A helical minibinder against a Cytophagales polyisoprenoid-binding protein

The target was a polyisoprenoid-binding protein from Cytophagales, possibly represented here by a single domain.

Target sequence: MNRNLLKSWKLAQWILVFIASQATAQRYTPIDSVGAIRFTIKNFGVAVEGTLRGLQGEIFINEADPDKSYFHVQVNARTIDTGINLRNKHLKKEDYLSAETFPTIDFRSTKIVFAKNESHQVVGLLTLKGITKQISIAFTSTGKQPKVFSGGFTINRQQFKVGGNSLSMADEVRIELSVPVRKANE

The site comprised Asn43 on a strand, the adjoining loop residue Phe44, a partly helical region from Ile84 to Tyr96, and a loop from Asn165 to Met169. The binder had 66 residues and two helices.

Starting binder sequence: EETRREREKEAMYDRLFDLASQALDEYGEAIRRRARGSASDEDVREAGDRYRRALGRLNKFVAEVG

Co-folded model of the target and the binder:
């Protein structure tokens, strides 16, 4: 019985499965880095910039079959950082982010459209302060090691009951995304 | 104690923030009343001065305690 022939047959099967997996789908894990999730809001007439950390999740990209592709990512509201510690604590209070009660800000895609001009679109459900709303995010991907998903969107904070009818705080929050990812096993 | 001092700083920040927000609301209302003819230029100036002072106290506190 030829063990070298049996090993060659198993190796060929392993190579074919491996090649097929890479050809049909790519799974990514987001890399939690400073500046990956940035937001801007005006308060007392001045732009306040901040970041969120604790980025986790799973990204599955199959451009040949967008219906199988998804983003499921989250950040930790407790990590909000505007550069001023007292403001960070204020923003985590119940009237604002309520970060102790709702520590997870979650996005889960429902539809992805890959465009030939590389201006892709993802529609999904954003859960913030326990309130879920549909949003649409335009995004691009660049680079290879690491690949970076970049995009942006805006929200109206009052739809998530963040800060109520404050006259000092603008309603619009602008979010900028620049999320490096690493390949994960299929 | 350090935890009590931290909570006192947080409470003071919250109070100064609320006072600045209230002064801004009053300034906006003075402007609207002038547009309706029910407040003077001096009323608007005085409300604006109160707002600037309240915001200044907040900003000064933040600069002092970081």

All structures and binding outcomes were computed rather than measured. At the outset, binder residues Phe17, Ala20 and Leu24 of the first helix and Tyr51, Leu55 and Leu58 of the second surrounded target Phe44. Binder Tyr13, Phe61 and Val62 met the region around target Leu86, while binder Glu6, Glu10 and Asp14 paired with target lysines. Each trial was built on the running best and compared with it, and every replacement was in the binder.

The first trial combined Ala20Ile with Leu24Trp and ranked lower. Both original residues lay against target Phe44, and Leu24 also reached target Ser168. The variant could not be placed reliably on the target. Two larger side chains may have crowded the space around Phe44.

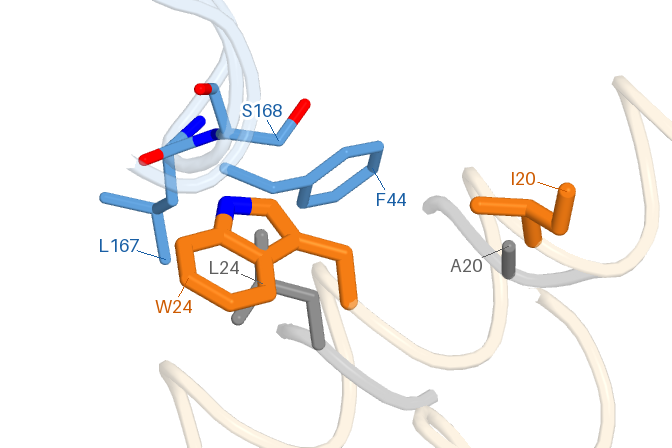
Leu24Trp and Ala20Ile are shown with target Phe44, Leu167 and Ser168, with old side chains in gray, new ones in orange and target residues in blue. In every panel, a dashed line is a polar contact in that particular model; the text goes by what most predictions agree on, which may be fewer bonds.

Glu6Asp with Asp25Glu left the prediction essentially unchanged, and the starting design stayed in place. The shorter Asp6 lost the salt bridge to target Lys89, while the longer Glu25 still rested against target Leu167. That salt bridge therefore seemed dispensable, unless the two changes offset each other.

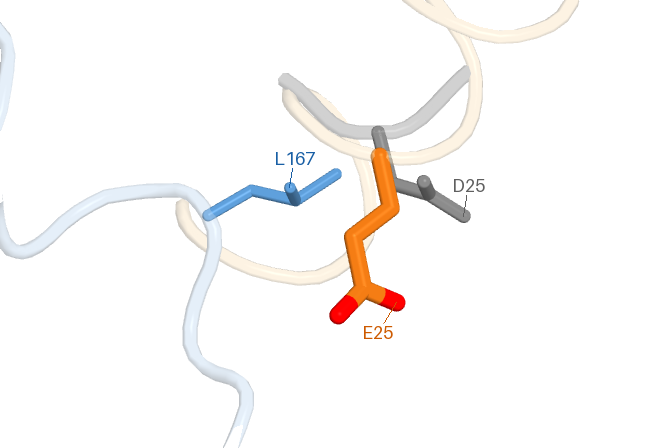
Asp25Glu is shown beside target Leu167.

Tyr13Arg and Leu24Ile together came out far behind in the prediction. Tyr13 had spread across target Leu86, Arg87 and His90, and no dependable binding mode remained. Arginine may have suited that partly basic surface poorly, or the branching of isoleucine may have disturbed the fit at target Phe44.

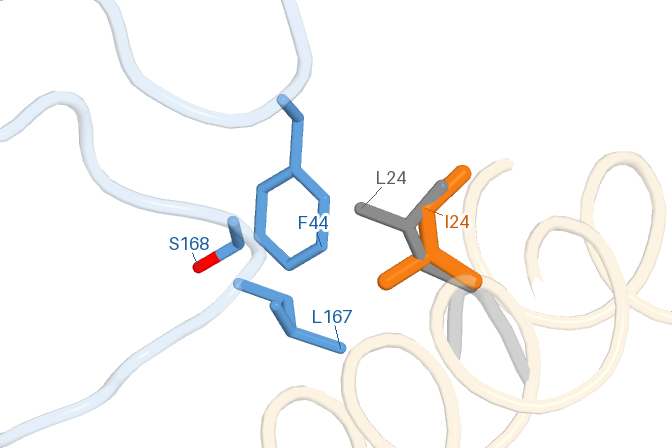
Leu24Ile is shown near target Phe44, Leu167 and Ser168, with the variant laid onto the earlier design's pose.

On the second helix, Tyr51Trp with Val62Leu ranked much lower. The original residues touched target Phe44 and Ile84, respectively, whereas the variant's position was uncertain. Both replacements kept hydrophobic character but added bulk, which suggested that shape mattered at one or both positions.

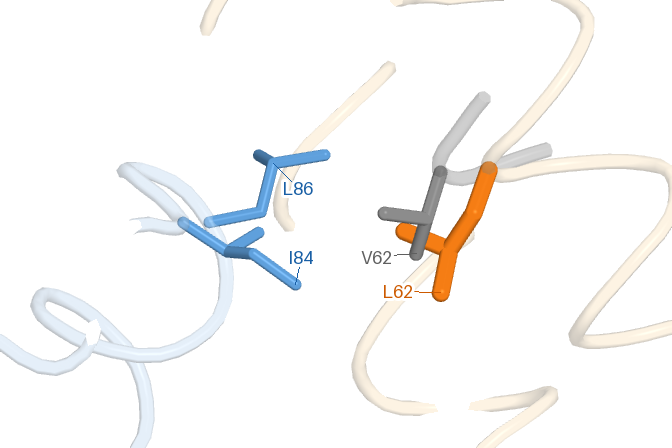
Val62Leu is shown with target Ile84 and Leu86.

The pairing of Ala20Asn and Val62Thr was expected to hurt binding severely. It put polar groups where nonpolar side chains had met target Phe44 and Ile84, and no convincing complex emerged. Burying such groups without hydrogen-bond partners is costly, which could explain the loss.

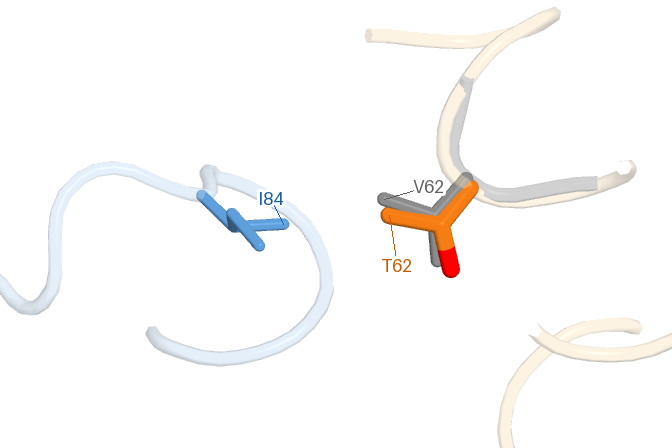
Val62Thr is shown beside target Ile84, with the variant laid onto the earlier design's pose.

The next trial made Glu10Gln, Phe17Leu and Leu55Phe, and fell far behind in the prediction. It removed the charge paired with target Lys89, took away the ring lying against target Phe44 and His90, and enlarged another neighbor of Phe44. With the resulting arrangement unresolved, no one replacement could be blamed.

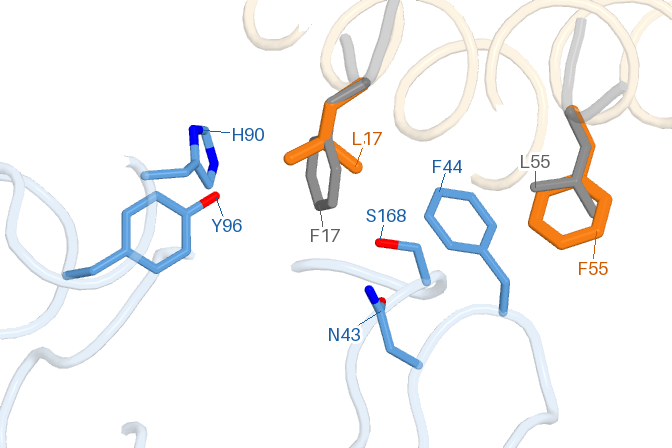
Phe17Leu and Leu55Phe are shown among target Asn43, Phe44, His90, Tyr96 and Ser168.

Ser21Ala with Ser40Thr ranked higher and became the running best. Ser21 had only grazed target Phe44 and Ser168, whereas Ala21 settled against Phe44, and binder Phe17 gained contact with target Asn43. Alanine favors helices and suits an aromatic neighbor, making it the likelier contributor. Position 40, in the binder's loop, had no lasting target contact, although its effect was not tested separately.

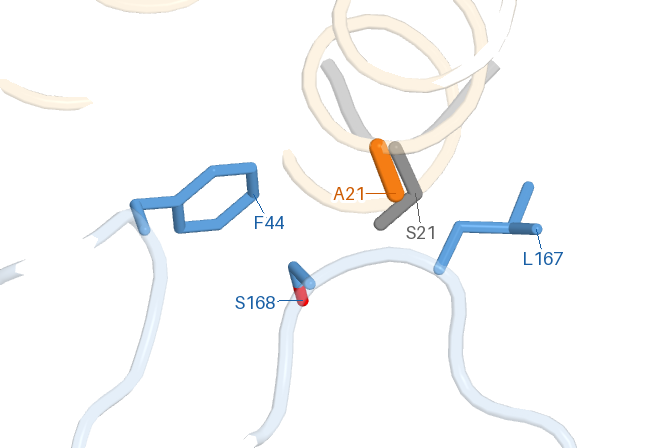
Ser21Ala is shown with target Phe44, Leu167 and Ser168.

With Phe17Tyr and Ala30Thr, the design came out ahead in the prediction, and both were carried forward. Tyr17 kept the ring contacts with target Asn43, Phe44 and His90 and added a hydrogen bond to Asn43. Binder Leu24 now reached target Leu167, and binder Asp25 traded its packing there for contact and a hydrogen bond with target Ser166. Since position 30 stayed clear of the target, the new tyrosine hydroxyl was the more plausible cause.

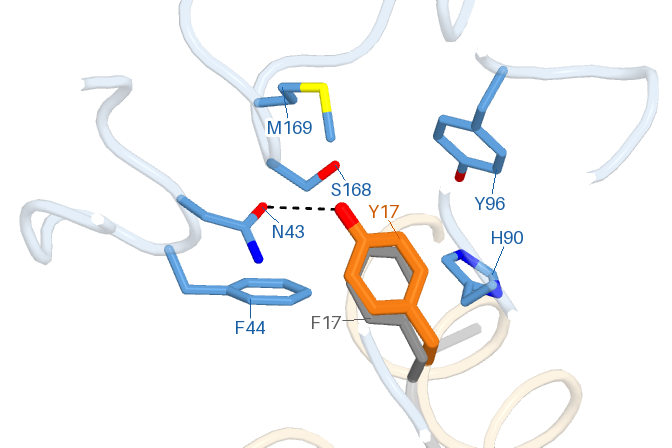
Phe17Tyr is shown among target Asn43, Phe44, His90, Tyr96, Ser168 and Met169.

Glu10Ala, Ser38Thr and Phe61His made no appreciable difference to the ranking and were set aside. Ala10 gave up the salt bridge to target Lys89, position 38 remained away from the interface, and His61 brushed target Leu86 as lightly as Phe61 then did. Binder Gly66 gained a backbone hydrogen bond with target Asn85. Losing the charge at position 10 was thus tolerated in this combination.

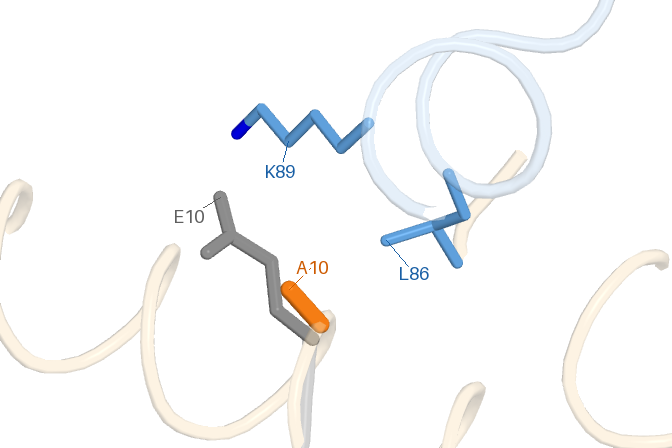
Glu10Ala is shown beside target Leu86 and Lys89.

A variant carrying Glu10Arg and Leu24Asn ranked far lower. Glu10 had paired with target Lys89 and Leu24 had spanned target Phe44, Leu167 and Ser168, but the variant found no reliable position. Charge repulsion near the lysine and the loss of a hydrophobic side chain were both possible reasons.

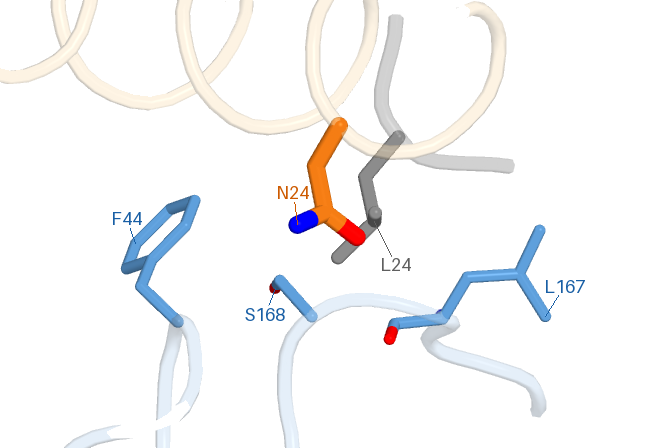
Leu24Asn is shown with target Phe44, Leu167 and Ser168.

Together, Asp14Thr, Ala20Met and Val62Phe were expected to hurt greatly. Asp14 had formed a hydrogen bond to target His90 and a salt bridge to target Lys93. The variant, whose placement was again doubtful, lacked that carboxylate and brought larger side chains to the positions facing target Phe44 and Ile84. Either the lost charge or crowding could have been responsible.

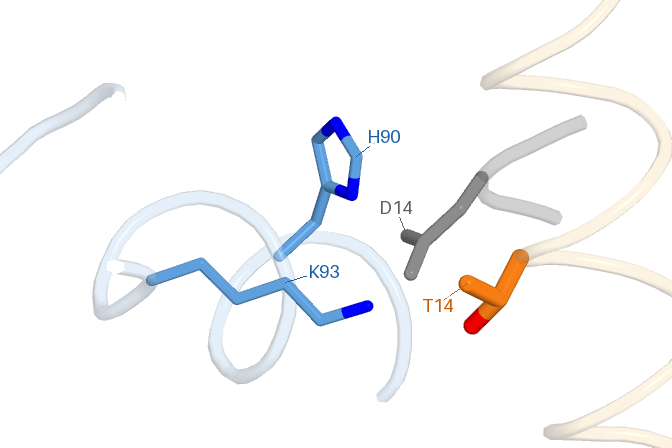
Asp14Thr is shown beside target His90 and Lys93.

Arg4Pro, Glu10Ala and Glu26Ala gave a design that ranked higher and took over as the running best. Ala10 again made only glancing contact with target Leu86 and Lys89, but this time binder Glu2 formed a salt bridge with the lysine. Positions 4 and 26 did not engage the target. Proline may have reshaped the start of the helix in favor of Glu2, though the contacts could not establish this.

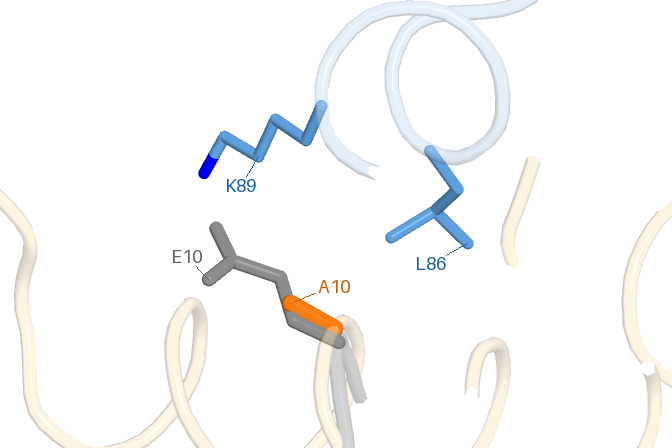
Glu10Ala is shown with target Leu86 and Lys89.

Ala10Glu with Asp25Asn came out behind in the prediction. The salt bridge from position 10 to target Lys89 returned, but Asn25 merely leaned on target Leu167, where Asp25 had made hydrogen bonds to target Ser166 and the Leu167 backbone. Packing also lapsed between binder Leu24 and Leu167, and between binder Asp14 and target Lys93. The aspartate's hold on the loop may have been worth more than the restored ion pair.

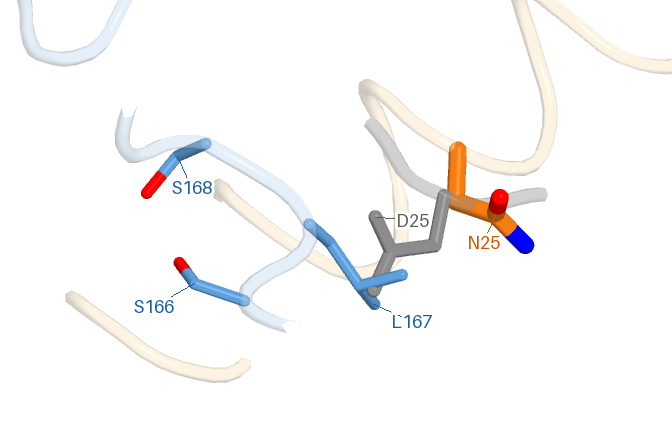
Asp25Asn is shown with target Ser166, Leu167 and Ser168.

After Lys9Asn and Ser38Thr, the ranking was about level, and neither was kept. Asn9 skimmed target Leu86 just as Lys9 had, and position 38 again made no lasting contact, consistent with both being peripheral.

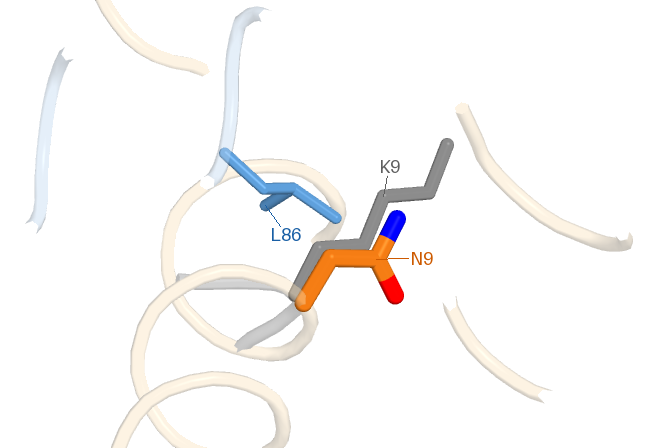
Lys9Asn is shown beside target Leu86.

The combination of Lys9Asp, Arg36Asp and Phe61His was expected to help, and it became the running best. Asp9 remained marginal to target Leu86 and position 36 stayed off the interface. His61 touched Leu86 less than Phe61 had, while binder Val65 moved into contact with it. These small shifts did not clearly explain the gain. A more negative binder may have better suited the site's lysines and arginine.

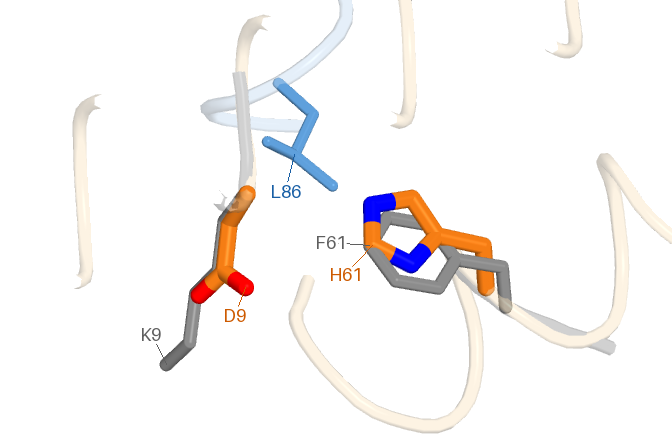
Phe61His and Lys9Asp are shown near target Leu86.

Leu55Phe, Leu58Tyr and Val65Glu ranked much lower. Both new rings still met target Phe44. Glu65 extended the valine's contact with target Leu86 to Ile84 and Asn85 and formed hydrogen bonds with the backbone of Asn85 and Leu86, while binder Tyr17 gained one to target Ser168. The contacts alone did not account for the decline, which might have reflected crowding around Phe44 or a charge beside hydrophobic residues.

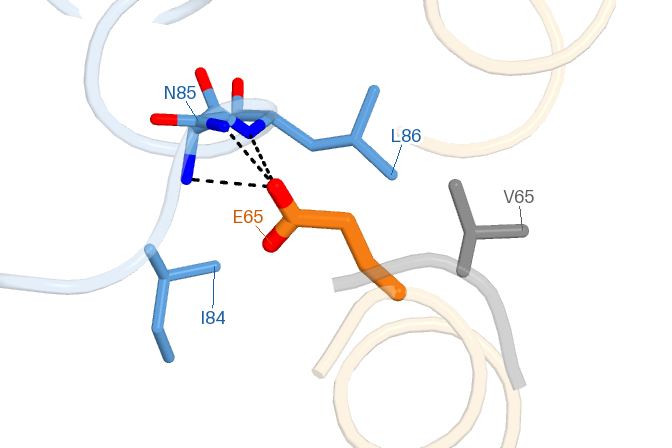
Val65Glu is shown with target Ile84, Asn85 and Leu86.

Introducing Asp14Lys and Asp25Thr put the design far behind in the prediction. Lys14 touched target His90 but kept neither the hydrogen bond to it nor the salt bridge to target Lys93. Thr25 rested on target Leu167 without the aspartate's hydrogen bonds to that loop. Binder Leu58 also lost contact with target Phe44. A new hydrogen bond from binder Tyr17 to target Ser168 apparently could not make up for these losses.

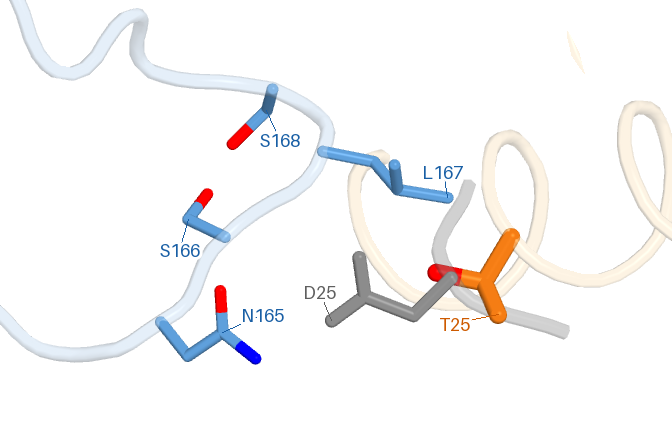
Asp25Thr is shown with target Asn165, Ser166, Leu167 and Ser168.

Asp14Met, Leu55Met and Val62Ala were expected to hurt badly. They removed the carboxylate serving target His90 and Lys93, put a more flexible side chain beside target Phe44, and shortened the one facing target Ile84. The complex could not be modelled with confidence, so their separate effects remained unknown.

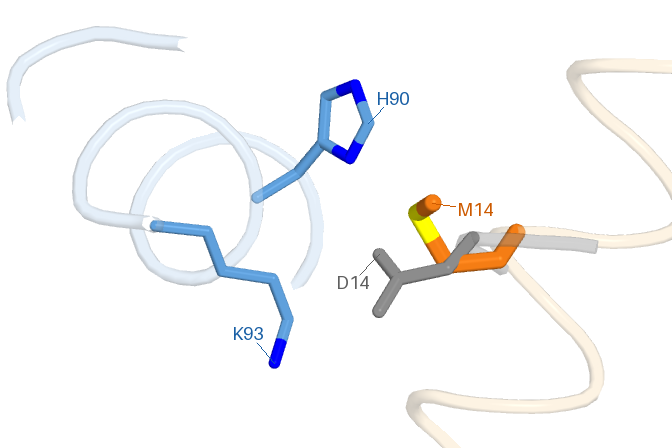
Asp14Met is shown beside target His90 and Lys93.

The overall best design was the one produced by Lys9Asp, Arg36Asp and Phe61His, which also inherited Arg4Pro, Glu10Ala, Phe17Tyr, Ser21Ala, Glu26Ala, Ala30Thr and Ser40Thr. It ranked far higher than the starting design, with a confidently predicted interface that included a backbone hydrogen bond between binder Gly66 and target Leu86.

Final binder sequence: EETPREREDAAMYDRLYDLAAQALDAYGETIRRRADGSATDEDVREAGDRYRRALGRLNKHVAEVG

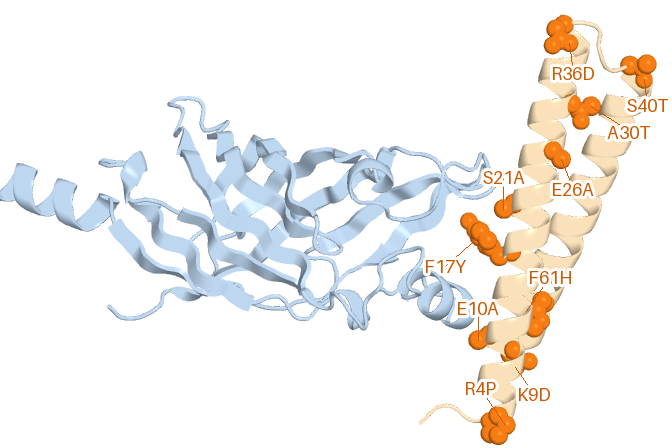
The whole final complex is shown with the target in pale blue, the binder in pale orange and the side chains that differ from the start as orange spheres.

Because replacements were always tested in groups, the preferences of individual positions remained inferences. The predictions favored a close hydrophobic enclosure for target Phe44, built from binder Ala20, Leu24, Tyr51, Leu55 and Leu58, with alanine nearby at position 21. They favored tyrosine at position 17, whose ring lay against target Phe44 and His90 and which could hydrogen-bond to target Asn43. The second patch was best served by binder Tyr13 across target Leu86, Arg87 and His90, and by valines at positions 62 and 65 against target Ile84 and Leu86.

Around these patches, the predictions favored carboxylates: binder Asp14 for target His90 and Lys93, and binder Asp25 for target Ser166 and the Leu167 backbone. Target Lys89 could be met by binder Glu2, with no need for an acid at position 10. The changes to avoid, on this computed evidence, were added bulk or polar substitutes among the existing contacts with Phe44, apart from the tyrosine at position 17, along with any of the tested departures from Val62, positive charge facing the basic region, and loss of either aspartate.